# Substitutions in a nanobody against a staphylococcal DUF2829 protein

The starting design was a 118-residue nanobody (VHH) modelled against a DUF2829 domain-containing protein from Staphylococcus.

Target sequence: MNIQDATKLATKHLVTMTRSEWDTSHKTEILPTNDEFLQCIVVGKNGNSITKYWEPSANDLLADDWIVKGQE

Starting nanobody: QVQLVESGGGLVQPGGSLRLSCAASGFTFSLGLMIWVRQAPGKGPEWIAYILKDGRIVRDDSTKGRFTISRDNAKNTLYLQMTSLKPEDTALYYCARLGQDYSGSSYRGPGTQVTVSS

Modelled complex:
Amino acid sequence: MNIQDATKLATKHLVTMTRSEWDTSHKTEILPTNDEFLQCIVVGKNGNSITKYWEPSANDLLADDWIVKGQE
Amino acid sequence: QVQLVESGGGLVQPGGSLRLSCAASGFTFSLGLMIWVRQAPGKGPEWIAYILKDGRIVRDDSTKGRFTISRDNAKNTLYLQMTSLKPEDTALYYCARLGQDYSGSSYRGPGTQVTVSS
């Protein structure tokens, strides 16, 4: 799915989203929020985050391989 | 209505330890996305650790594993175990529960002050 649809689902269900490409490589996930203090949080492999907040590339914004993780 | 109340703060010397508690009511605690946040004087708030809905714990790597989040569902209480405290850890510490869906706002308590000073 595109980033807009993935973000809507992830925020609605309070779950992470990722790219299919990432899920088969470094396993980085994004927790998108509307919270003014949390914003979009990077969830690294094993729960460690090298960067505190997500800084997307244009390719990430345009990607169509977004998936939602841990949906009920 | 959601209510969160923090305790366990205080004055501690560098290298010391504290355990903060967050008593929760007004929601199903075991299903909440719970977060510890701190705010130092003159700075914006920053998250420290949180528990994802699926149970995974996420920590800010800058604390070098000195802080550990946990919860006790029987007591409706969230904990933050802090060790090897440094003066840079001086801040107001509060817990938060992320609001469900797009409504946006997290619920947070008034916080407990942690002061690390010799």

Every structure and binding effect described here was predicted by computation, not measured. Numbering is sequential along each chain rather than by an antibody scheme, and residues belong to the nanobody unless marked as the target's.

The nanobody leaned on its framework as well as its CDR loops. W47 lay against target I41, K52 and Y53, E46 and D60 formed salt bridges with target K52, and P45 and R108 met target F37. In CDR2, R56 paired with target E29 and R59 made a backbone hydrogen bond with target G47. CDR1 rested on target L31 and L38, while CDR3 reached target L14, T33 and D35.

1. G99S, in CDR3, was predicted to impair binding. The glycine had only grazed target L14, and the serine variant could not be placed reliably on the target. The loop may need glycine's small size or backbone freedom.

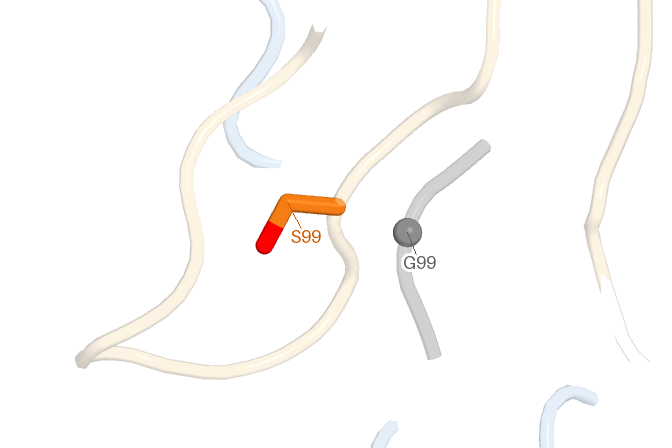
G99S, with no target residue close enough to draw; close-ups show the old side chain in gray, the new in orange and target residues in blue. These views use one predicted model apiece and draw its polar contacts as dashes; some don't hold up in repeat predictions, and the text doesn't count them.

2. Y102M, also in CDR3, had a negative predicted effect. The tyrosine had made only glancing contact with target T11 and N34, too little to explain why methionine left the binding mode uncertain.

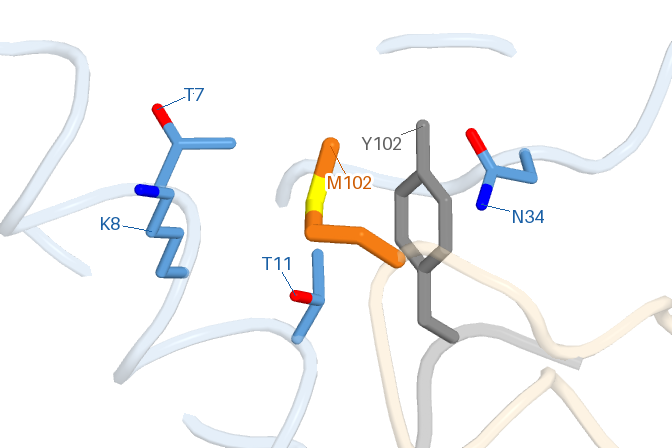
Y102M beside target T7, K8, T11 and N34.

3. With I57T in CDR2, predicted affinity decreased. The isoleucine had scarcely reached target G47, and the smaller, more polar threonine gave no dependable model of the complex. The contacts offered no clear cause.

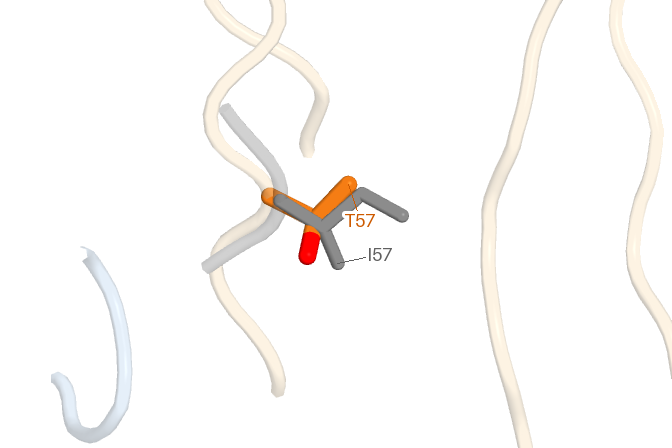
I57T, with no target residue within drawing range.

4. L33V, in CDR1, was predicted to improve binding and replaced the start as the running best. Leucine had packed against target L31, whereas valine only brushed target L14 and L31. V37 and W47 gained contact with target F37, and Y50 with target L38, although E46 and W47 lost polar bonds to target K52 and W47 left target I41. The shorter side chain may have let its neighbours settle onto that hydrophobic patch.

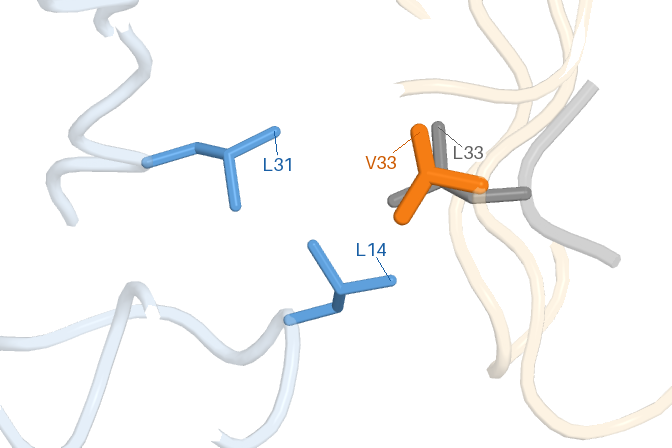
L33V with target L14 and L31.

5. D101L, in CDR3, left predicted affinity about the same and was not kept. Aspartate had lightly touched target T11, K12 and N34. Leucine made a backbone hydrogen bond to target T11 and lay against target K12, but D61 lost contact with target I50, perhaps offsetting the gain.

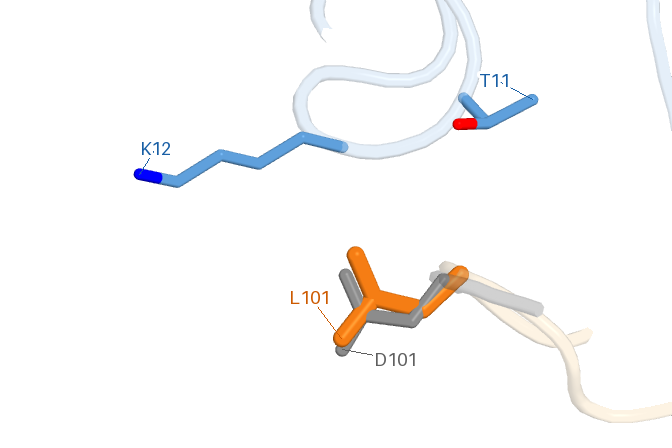
D101L next to target T11 and K12.

6. K53R, in CDR2, increased predicted affinity and joined L33V in the running best. Arginine preserved lysine's hydrogen bond to the target H13 backbone and extended its packing from target L14 to target V15 as well. Its longer reach and flat guanidinium group plausibly suited this surface. Elsewhere, W47 and V58 gained packing against target K52, while I57 lost a backbone bond to target S49.

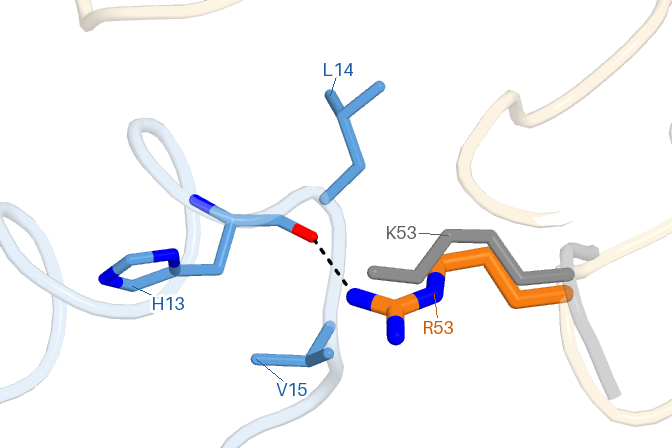
K53R with target H13, L14 and V15.

7. For S105F, in CDR3, the predicted effect was negative. Neither side chain held a steady contact with the target, so the cost was probably indirect. Y50 lost a hydrogen bond to target D35, and V37 and W47 lost packing against target F37 and K52 respectively, although other contacts formed.

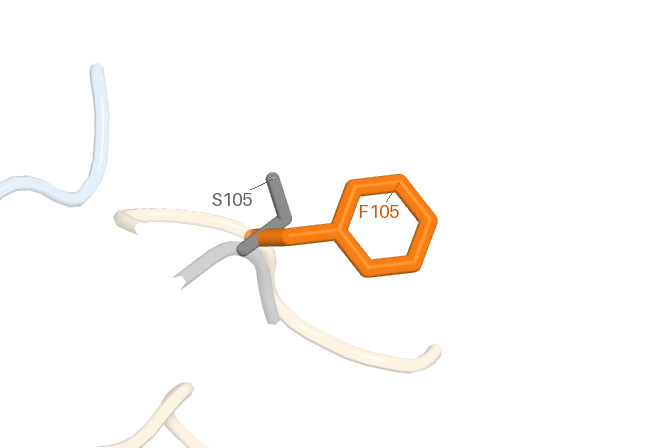
S105F, with no target residue near enough to show.

8. G99F and Y102T, made together in CDR3, were predicted to impair binding. Position 99 lost its slight contact with target L14, and position 102 its backbone hydrogen bond to target N34. The nanobody shifted, with Y50 leaving target D35 and Q100 reaching target T11 and P32. Both positions had fared poorly with other substitutions, and neither change could be blamed alone.

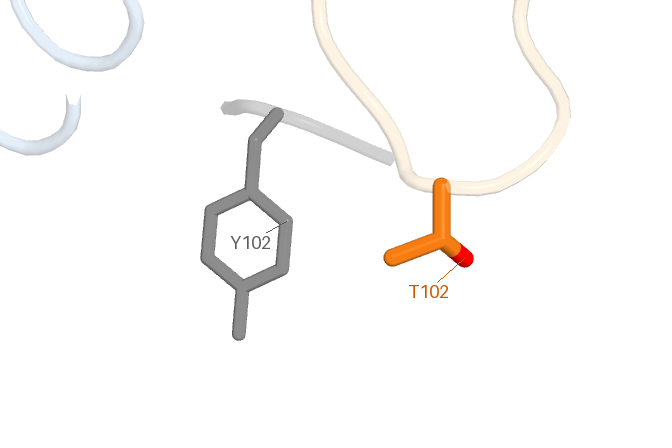
Y102T, with the old binder laid onto the new pose and no target residue close enough to draw.

9. Q100S, in CDR3, had a neutral predicted effect and was set aside. Serine kept the packing against target L14 but lost glutamine's hydrogen bond to the target K12 backbone, suggesting that this bond contributed little.

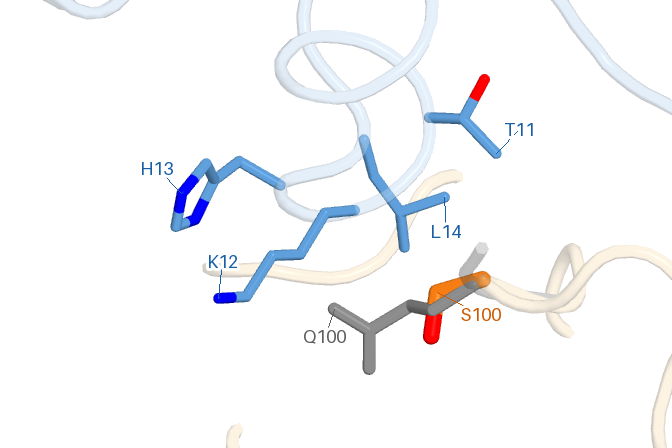
Q100S alongside target T11, K12, H13 and L14.

10. Y50V in CDR2, combined with S105F, increased predicted affinity, and both entered the running best. Tyrosine had packed against target D35, L38 and I41 and hydrogen-bonded to the first two. Valine merely skimmed target L31 and I41, and F105 hardly reached target N34. The nanobody repositioned, giving up V37 and W47 contacts with target F37 but restoring I35 against target L38, W47 against target I41, and the E46 salt bridge to target K52. Since S105F alone had been unfavorable on the same background, Y50V probably drove the gain, perhaps by making room for this seating.

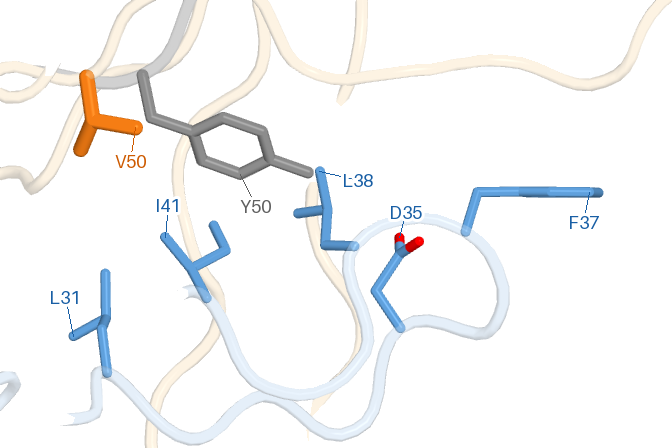
Y50V with target L31, D35, F37, L38 and I41.

11. Q100M made no appreciable difference to predicted binding and was not carried forward. Like serine, methionine retained contact with target L14 without the hydrogen bond to target K12. The position apparently accepted quite different sizes and polarities.

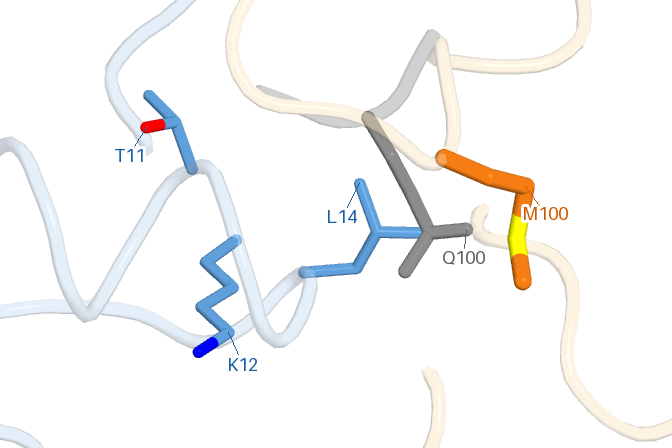
Q100M near target T11, K12 and L14.

12. R59H, in CDR2, sharply decreased predicted affinity. Arginine's backbone had bonded to those of target G47 and S49, and histidine kept only the first bond. D61 also lost its hold on target N48, and W47 a hydrogen bond to the target K52 backbone. Despite a new bond from K64 to target N48, the substitution seemed to disturb the pairing along this target loop.

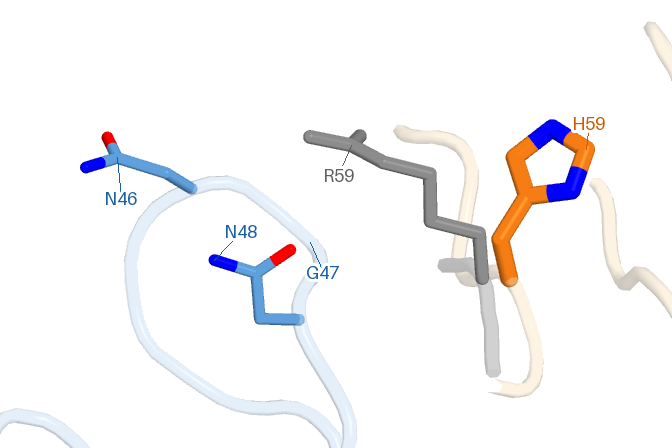
R59H beside target N46, G47 and N48.

13. With L31E, in CDR1, predicted binding was essentially unchanged, and the running best stood. Leucine had only grazed target L14 and glutamate found no steady partner, as would fit a peripheral site where a charge can stay solvated.

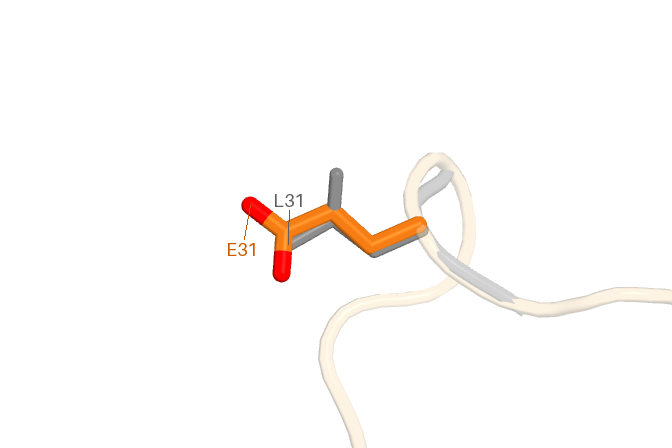
L31E in the nanobody, with no target residue in drawing range.

14. Y102R left predicted affinity roughly level and was not adopted. By now the tyrosine lay against target K8 and made backbone hydrogen bonds to target T11 and N34, whereas arginine held no stable contact. The contacts did not explain why that loss was tolerated.

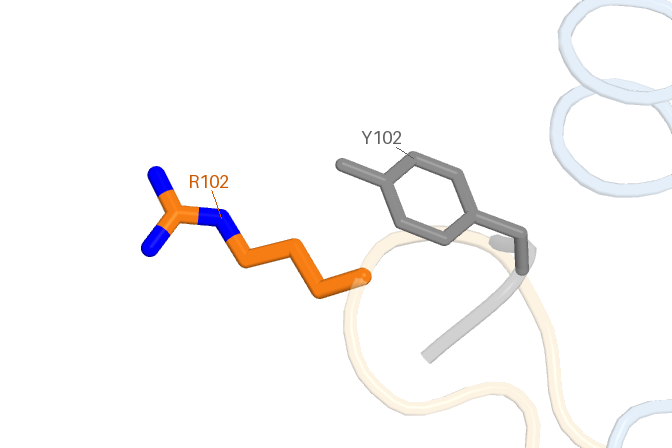
Y102R, with the old binder overlaid on the new pose and no target residue near enough to show.

15. L98E, in CDR3, was predicted to impair binding. Leucine had nestled against target L14, L31 and T33. Glutamate lost target L31, while I35 came off target L38 and R53 off target L14. Placing a carboxylate on this largely nonpolar surface probably carried a desolvation cost.

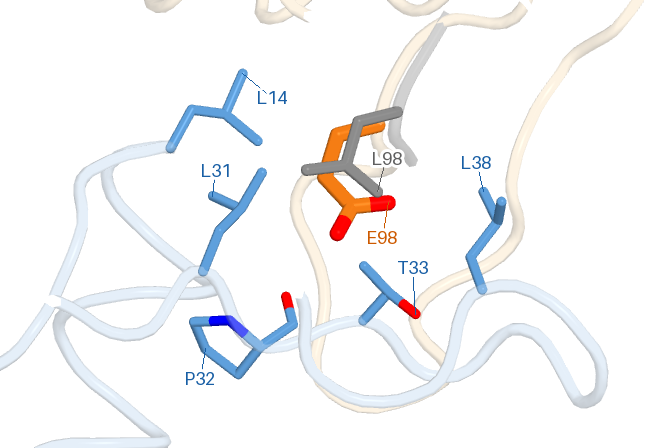
L98E among target L14, L31, P32, T33 and L38.

16. The CDR1 pair L31V and I35P had a negative predicted effect. Valine lost leucine's faint contact with target L14, while proline still met target L38, as isoleucine had. L98 traded target L14 and L31 for target L38. Proline, lacking a backbone NH, may have distorted its strand, but the two substitutions were not tested separately.

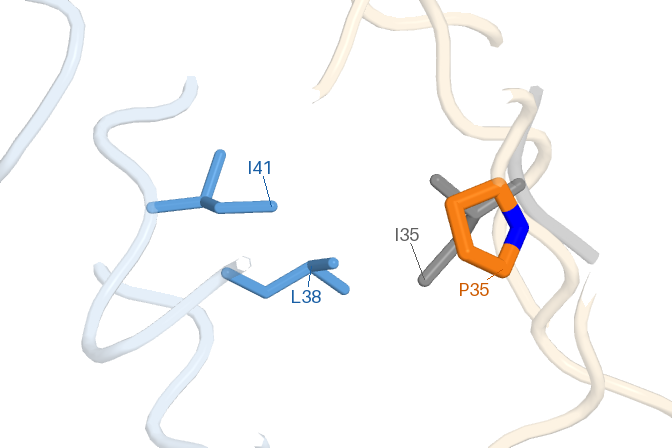
I35P with target L38 and I41.

The best design overall was variant 10, carrying L33V, Y50V, K53R and S105F. Its predicted binding was far better than the start's, and its interface was modelled with confidence.

Final nanobody: QVQLVESGGGLVQPGGSLRLSCAASGFTFSLGVMIWVRQAPGKGPEWIAVILRDGRIVRDDSTKGRFTISRDNAKNTLYLQMTSLKPEDTALYYCARLGQDYSGFSYRGPGTQVTVSS

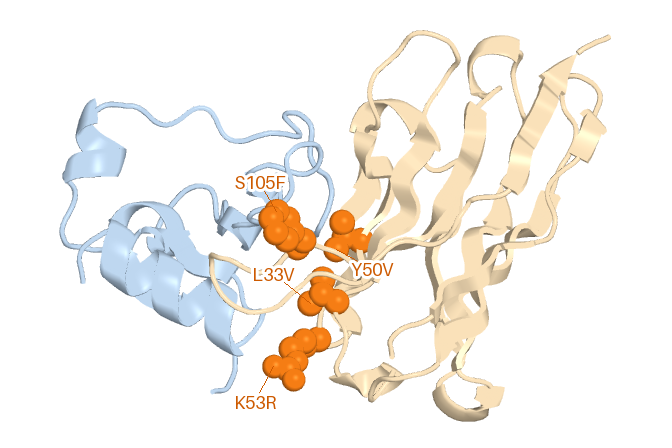
The whole final complex, with the target in pale blue, the binder in pale orange and side chains that differ from the start as orange spheres.

Against this target, the predictions favored a hydrophobic centre, with aromatic W47 on target I41, K52 and Y53, aliphatic I35 on target L38, L98 on target L14 and L31, and P45 on target F37. Around it they favored acidic E46 and D60 facing target K52, basic R56 facing target E29, and arginine at 53 reaching target H13 and L14. Backbone pairing of R59 and D61 with the target loop from G47 to S49 appeared especially important. Compact valines were preferred at 33 and, alongside F105, at 50, despite touching the target less. Positions 31, 100 and 101 tolerated the single substitutions tried, while 102 gave mixed results. The predictions argued against histidine at 59 above all, and also against glutamate at 98, threonine at 57, replacing G99, adding F105 while Y50 remained, and possibly proline at 35.